A methionine on an exposed helix sat at the centre of this site, with leucines to one side and the open edge of a β-strand running alongside. The target was a bacterial HTH asnC-type domain-containing protein, and the binder a 63-residue miniprotein. All structures and binding effects here came from computation, not experiment.

Target sequence: MGKATIDATDRKILSLLIRNARMPFLEIARECGISGAAIHQRVKKMEESGVIRGFRLEVDPTALGYNVSAMIGIRINDPSMNFEIVDGLRRIPEVVECHFVTGKYNIWTRVYCVDHEHLMHTILDHILRVPGVSETETFISLSDSFGRQVSVRDLDQ

Starting binder: GIEVIEDDGKIVVLKMKVEPGDIKILAWILKNYNVQSIRAYKDEDGDIWAVVRMYKEPKPKKQ

The two are predicted to dock like this:
């Protein structure tokens, strides 16, 4: 059994939902020329296979009082502790992204905080206290210029 | 205290051992200066150090 694949119809469904995740399935069905039940089945299959990881609301962090954001590179003492360190970071609610990376740091994170005091507290009293974390380097975000979902590729090329 | 470890006339690098209450000092620096980056690390004794790389010119006052 090979891994799940997506076809041209699935790619069209994804393109529509990336543009508007609230698009009614009946409207998607009209765009795709198939039934609403077929759309529901295709979306369900993509969710079960992990092609669709979920549906999330995008919120302006400043509307929630998060006036400071930063990218933080994290160096660790022992790469064999990667799992434990990520679990420690997951417990810090200000940390909203976490990636293993190449370069001079082992982990890259993004954090959101209400102000600079909250940011420094998060770094010094929480992130640096995760066992196995030896060093951080913090880059304060000056503006969030853009973010977006990847484009849906034509995979039969 | 705070040690200046590099100063090229435009950019300064500050190094400090972080003591209780120094979070407010670091936050004040971030509020008033354009900071390029902050490094923080634990030494062998478990003490925390911060190294702040920043532009020497303070931010303009908003009021």
């Amino acid at each position: 059994m090979g891994k799940a694949t997506i076809d041209a119809t699935d790619r069209k469904i994804l393109s529509l939902l990336i543009r508007n995740a609230r698009m009614p399935f009946l409207e998607i069905a009209r765009e795709c020329g198939i039934s609403g039940a077929a759309i529901h089945q295709r979306v369900k299959k993509m969710e079960e296979s992990g092609v669709i990881r979920g549906f999330r609301l995008e919120v302006d962090p400043t509307a929630l009082g998060y006036n400071v954001s930063a990218m933080i590179g994290i160096r660790i003492n022992d790469p064999s502790m990667n799992f434990e360190i990520v679990d420690g970071l997951r417990r810090i609610p200000e940390v909203v992204e976490c990636h293993f990376v190449t370069g001079k740091y082992n982990i890259w994170t993004r954090v959101y905080c209400v102000d600079h005091e909250h940011l420094m507290h998060t770094i010094l009293d929480h992130i640096l206290r995760v066992p196995g974390v030896s060093e951080t380097e913090t880059f304060i975000s000056l503006s969030d210029s853009f973010g977006r979902q990847v484009s849906v590729r034509d995979l039969d090329q | 205290g705070i040690e200046v470890i590099e100063d090229d006339g435009k950019i300064v690098v500050l190094k400090m051992k972080v003591e209780p209450g120094d979070i407010k000092i670091l936050a004040w620096i971030l509020k008033n200066y354009n900071v390029q980056s902050i490094r923080a690390y634990k030494d062998e004794d478990g003490d925390i150090w911060a190294v702040v790389r920043m532009y020497k010119e303070p931010k303009p006052k908003k009021q």

Below, residues numbered above 100 are the target's and the rest are the binder's. The binder's first helix lay against Met120, His116 and Glu117, while its third strand paired with the target's from Ser134 to Thr138. Each round was built on and compared with the baseline, the best design up to that point.

Round 1 swapped Leu30 to Lys and Ala40 to Gly. The leucine had reached from the helix to His116, Met120 and Ile140, and the alanine had paired backbones with Thr136. The result was a poorer predicted binder. Lys30 lost Met120, while Gly40 kept the pairing. A charge beside nonpolar residues or a floppier strand could have been responsible.

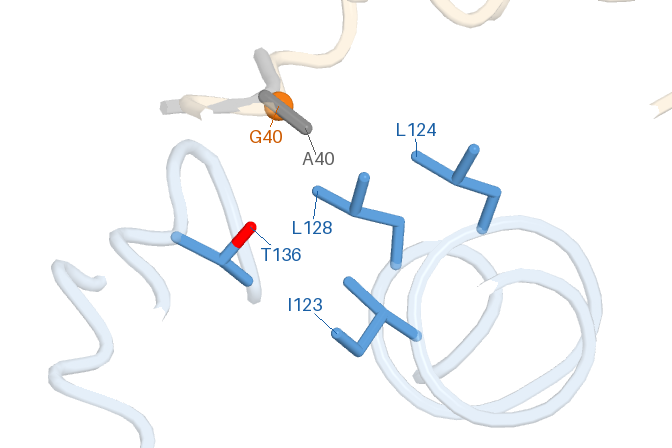
Ala40 to Gly, with the old residue gray, the new one orange, and target residues Ile123, Leu124, Leu128 and Thr136 blue. Dashes in these pictures mark polar contacts in a single prediction; some don't hold up in repeat predictions, and the text doesn't count them.

Round 2 changed only Ala40, the strand partner of Thr136, to Leu. Predicted binding was essentially unchanged, so alanine stayed. Leucine preserved the pairing and reached Ile123 and Leu124, suggesting room for a nonpolar side chain but little reward for supplying one.

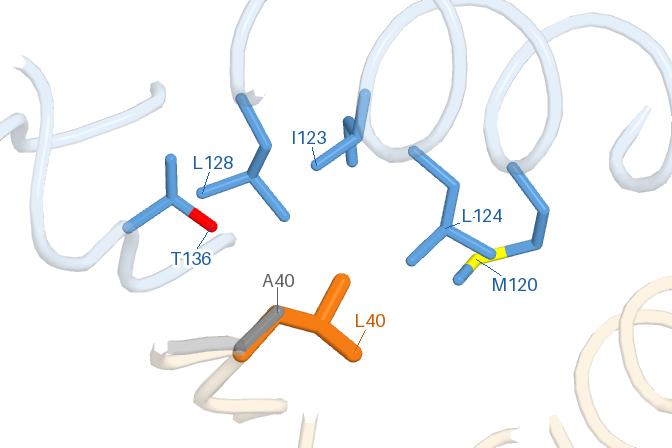
Ala40 to Leu, near Ile123, Leu124 and Thr136.

Round 3 combined Lys24 to Asn with Ala40 to Lys, replacing the helix's salt bridge partner for Glu117 and the residue opposite Thr136. This was predicted to weaken binding severely. The binder could not be placed reliably, leaving no contacts to interpret. Losing the bridge and bringing a charge near Ile123 and Leu124 were both plausible causes.

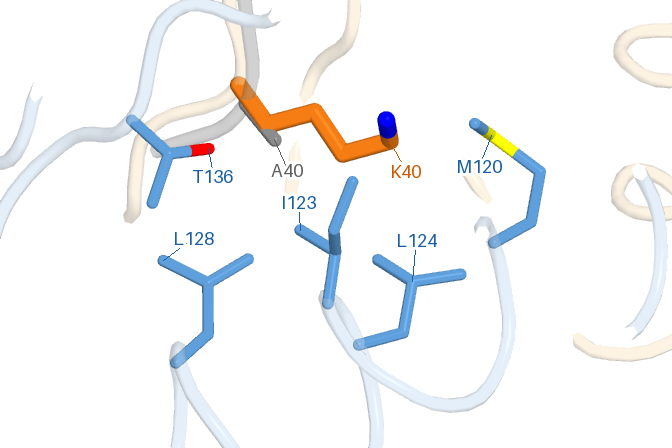
Ala40 to Lys, shown with Met120, Ile123, Leu124 and Thr136.

In round 4, Ile48, which rested against Leu128 from the fourth strand, went to His. The variant was inferior by the score. Histidine still met Leu128, but its polar ring was probably a less suitable partner for leucine.

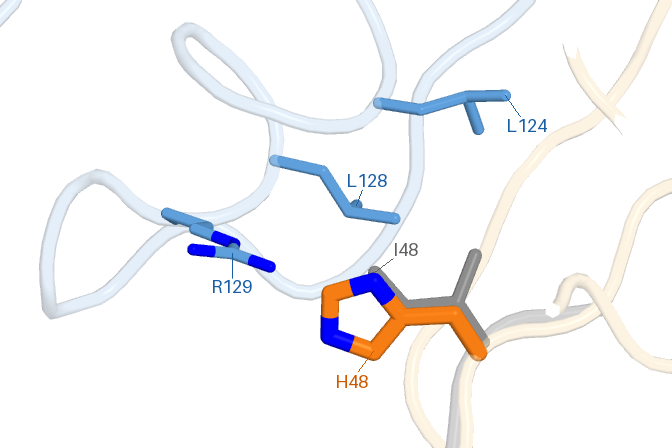
Ile48 to His, beside Leu124, Leu128 and Arg129.

Round 5 swapped Ile38 to Tyr, where the third strand touched Met120 and paired with Thr138. Expected affinity hardly moved, and the swap was not kept. Tyrosine maintained both interactions, and the loss of outlying contacts, including Val18 with Leu124, apparently cost little.

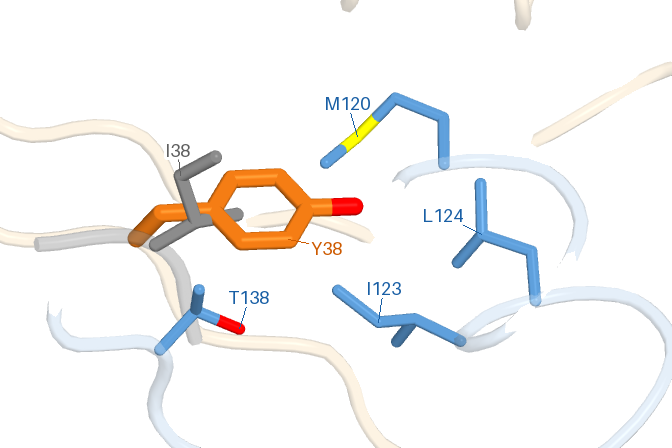
Ile38 to Tyr, with Met120, Ile123, Leu124 and Thr138.

Gln36, early in the same strand, only grazed Thr138 and Phe139, and round 6 changed it to Leu. The design came out about level by the score, leaving the baseline in place. Leucine made no lasting target contact, as might be expected at the fringe of the interface.

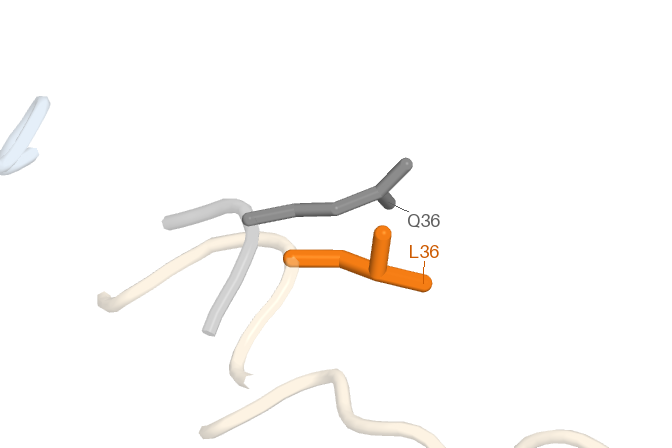
Gln36 to Leu, with no target residue near enough to draw.

Round 7 took Leu26, a helix residue lying on Met120, to Arg. The swap was expected to reduce affinity. Arginine touched Met120 and Leu124, but Ile38 came off Met120 and the Lys24 salt bridge disappeared. A long, charged side chain likely disturbed this nonpolar cluster.

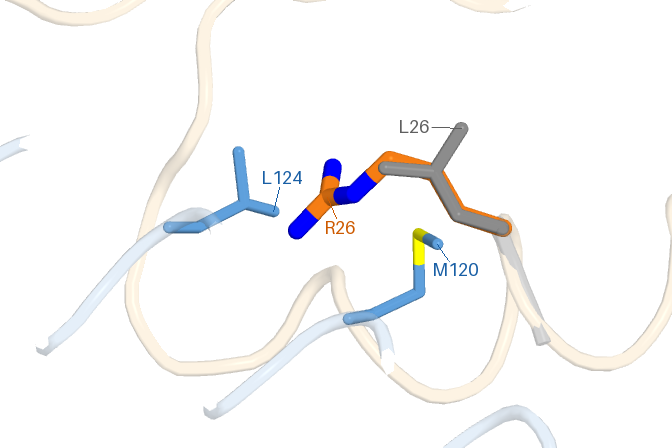
Leu26 to Arg, next to Met120 and Leu124.

Round 8 shortened Leu30 to Ala, trimming the side chain that had spanned His116, Met120 and Ile140. This was predicted to strengthen binding and became the baseline. Alanine retained only His116, which neighbouring Lys31 now touched too. Less bulk may have let this end of the helix settle more comfortably, even at the price of some contacts.

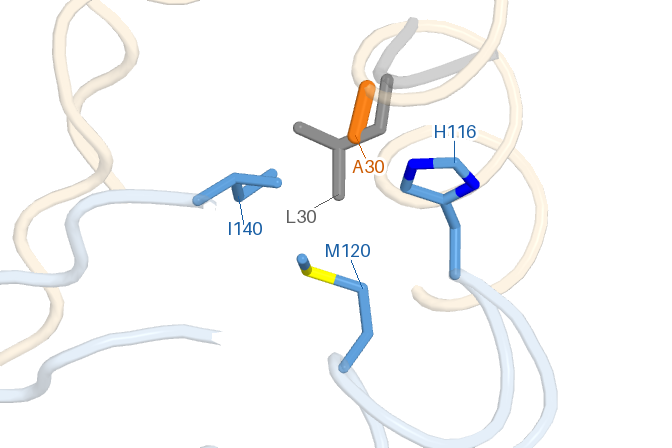
Leu30 to Ala, with His116, Met120 and Ile140.

Round 9 swapped Lys31, now leaning on His116, to Asp. It gave a better predicted binder and was carried forward. Aspartate hydrogen-bonded to His116, and a short carboxylate probably complemented the imidazole ring better than a flexible, positive lysine had.

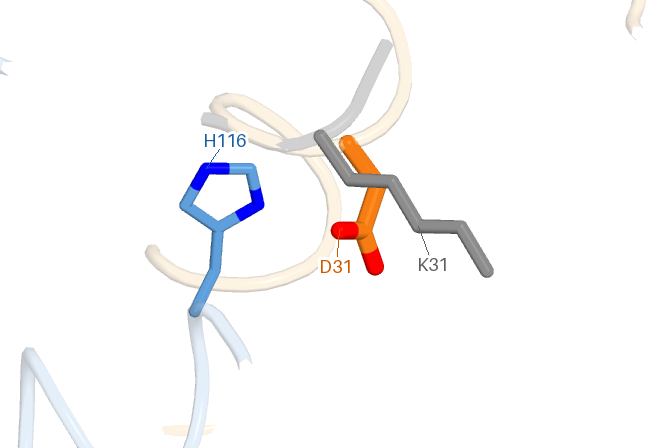
Lys31 to Asp, beside His116.

Round 10 paired Gln36 to Leu, at the margin of Thr138 and Phe139, with Ile48 to Val, against Leu128. No appreciable change in affinity was predicted, and the baseline stood. Both replacements kept their predecessors' contacts, so a smaller branched side chain seemed sufficient for Leu128.

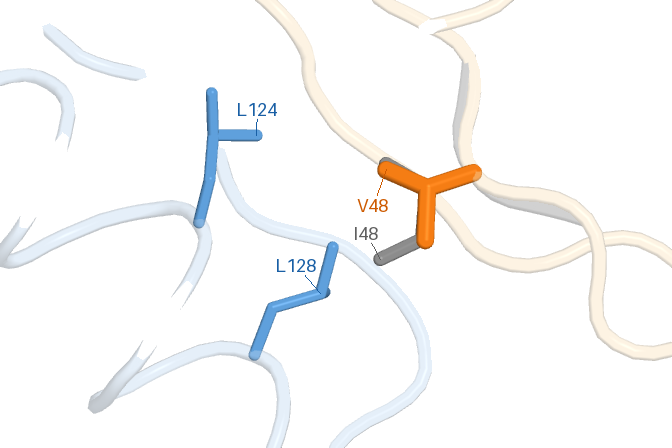
Ile48 to Val, near Leu124 and Leu128.

In round 11, Ala27 went to Leu and Ser37 to Arg. The helix alanine had nestled against His116 and Glu117, while the strand serine had hydrogen-bonded to Glu137 and touched Phe139. The pair was far inferior by the score. Leu27 added Met120, but the Lys24 bridge was lost. Arg37 formed a salt bridge with Glu137, yet left Phe139 and approached the positive Lys104. Crowding under the helix, charge repulsion or both may have outweighed the gains.

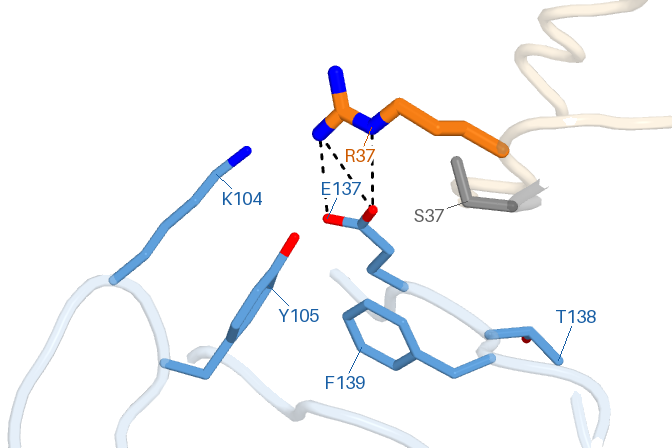
Ser37 to Arg, among Lys104, Tyr105, Glu137 and Phe139.

Round 12 changed Leu26, on Met120, to Phe. Binding was predicted to weaken. The ring still touched Met120 and no contact was lost, so the contacts offered no explanation; the shape of the side chain may have mattered.

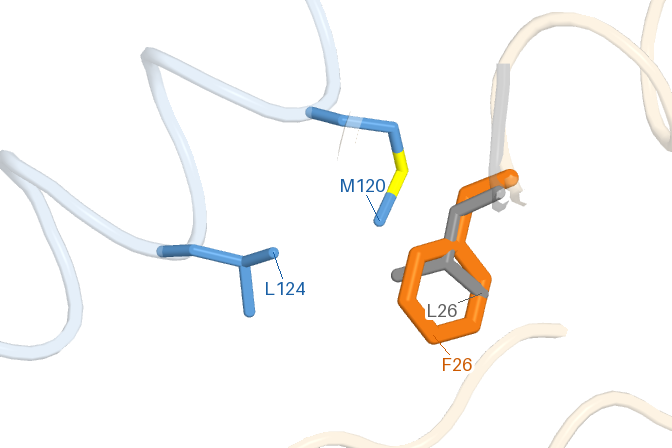
Leu26 to Phe, with Met120 and Leu124.

Round 13 made the Ile48 to Val swap alone, opposite Leu128. It was a comparable predicted binder, and isoleucine remained. Valine held the same contact, which, set beside the histidine result, suggested that aliphatic character counted more than exact size.

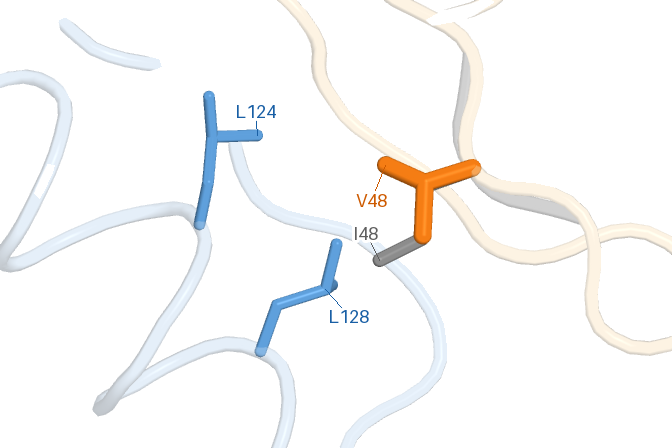
Ile48 to Val, alongside Leu124 and Leu128.

Round 14 combined Asp22 to Ser with Gln36 to Leu. The helix aspartate had made no persistent target contact, and the glutamine had only brushed Thr138 and Phe139. Together they were expected to enhance affinity, and both entered the baseline. Neither gained a contact itself, but Val18 regained Leu124, and Ile23 exchanged Leu124 for Glu117. A subtle repositioning of the helix was one possible reason. Leu36 had been neutral before, but Ser22 was never tried alone, so the credit stayed with the pair.

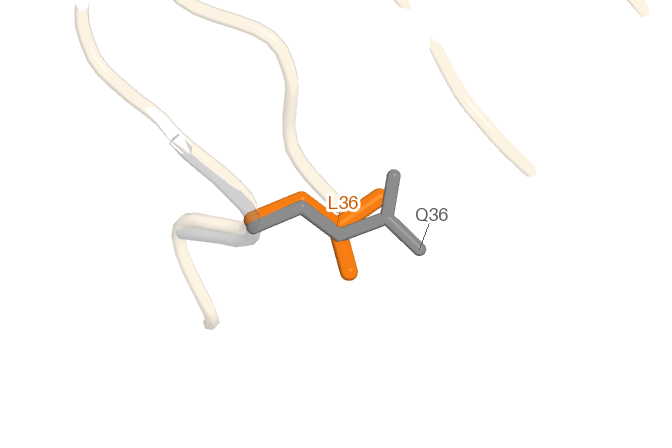
Gln36 to Leu, with no target residue within drawing distance.

Round 15 swapped Val35 to Ala, in a loop with no stable hold on the target, and Ala40 to Glu, across from Thr136. This was a much poorer predicted binder. Glutamate hydrogen-bonded to Thr136 and Thr138 but lay among Ile123, Leu124 and Leu128, while Ser37 lost its hydrogen bond and Ile38 lost Met120. Burying a charge was a likely cost, although the loop swap could also have contributed.

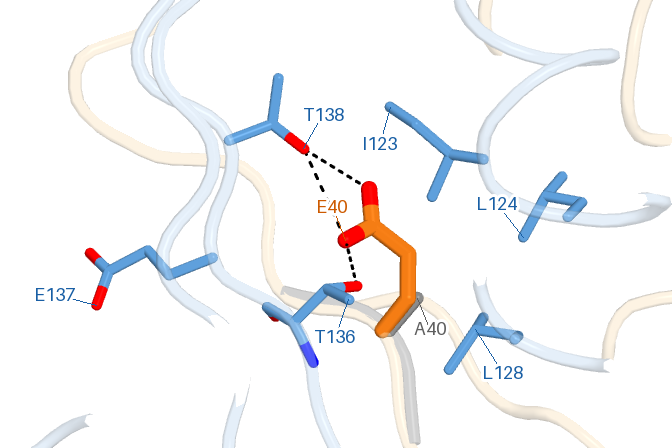
Ala40 to Glu, with Ile123, Leu124, Leu128, Thr136 and Thr138.

Round 16 changed Ala27, tucked against His116 and Glu117, to His. It was expected to reduce affinity sharply. Histidine touched the same residues, but both Ile23 and Lys24 lost Glu117. The bridge had also vanished in the Leu27 design, suggesting that bulk here pushed the helix out of position.

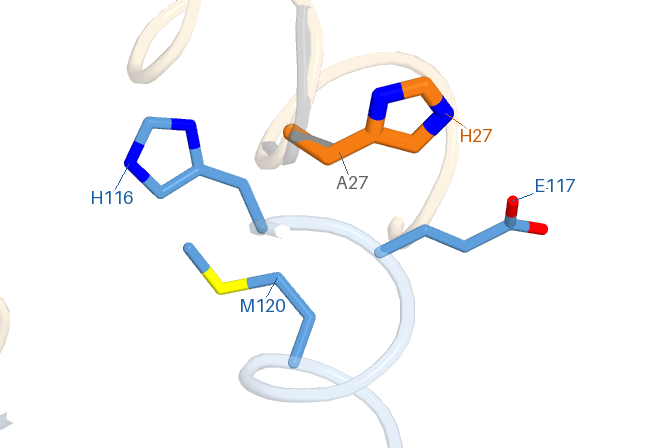
Ala27 to His, near His116, Glu117 and Met120.

Round 17 repeated Ile38 to Tyr, with the isoleucine still touching Met120 and paired with Thr138. This time the swap was predicted to weaken binding greatly. Tyrosine kept those interactions and added packing against Ile123 and Thr138, so the contacts did not account for the drop. Perhaps the swaps adopted since round 5 had produced a fit less tolerant of a large ring.

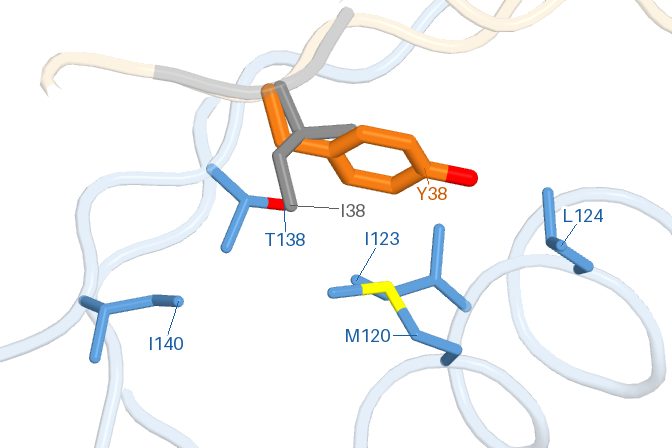
Ile38 to Tyr, among Met120, Ile123, Thr138 and Ile140.

Round 18 took Ala30, which touched only His116, back to Leu. The reversal was inferior by the score. Leucine recovered Met120 and Ile140, but Ser37 lost its hold on Glu137 and Phe139. Bulk here seemed to keep the helix and strand from seating well together.

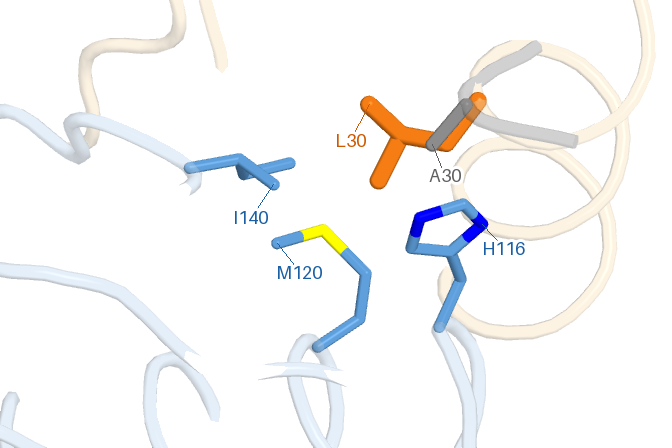
Ala30 to Leu, beside His116, Met120 and Ile140.

The best design overall came from round 14 and carried Asp22 to Ser, Leu30 to Ala, Lys31 to Asp and Gln36 to Leu. It was a far better predicted binder than the start, with a confidently modelled interface.

Final binder: GIEVIEDDGKIVVLKMKVEPGSIKILAWIADNYNVLSIRAYKDEDGDIWAVVRMYKEPKPKKQ

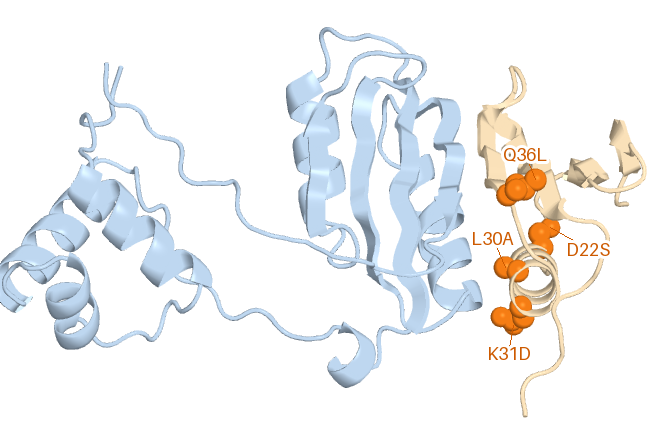
The final complex, with the target pale blue, the binder pale orange and the side chains that differ from the start as orange spheres.

Against this target, the predictions favored a binder that paired with the exposed strand through the backbones of Ile38, Ala40 and Lys42, with Ser37 hydrogen-bonding to Glu137 and Arg39 bridging to Glu135. They favored aliphatic cover for the target helix: Ile23, Leu26 and Ile38 around Met120, Val18 on Leu124, and isoleucine or valine at binder position 48 on Leu128. Near His116 and Glu117, they preferred alanines at binder positions 27 and 30, flanked by Lys24 and Asp31 as polar partners. Ser22 and Leu36 were favored as a pair, apparently indirectly.

The predictions argued against bulk at positions 27 and 30, arginine or phenylalanine at 26, histidine at 48 and, in the final setting, tyrosine at 38. Position 40 accepted alanine or leucine, whereas charge there and arginine at 37 remained suspect, having appeared only in double swaps. Overall, predicted binding seemed to depend more on a helix and strand that sat comfortably together than on additional contacts.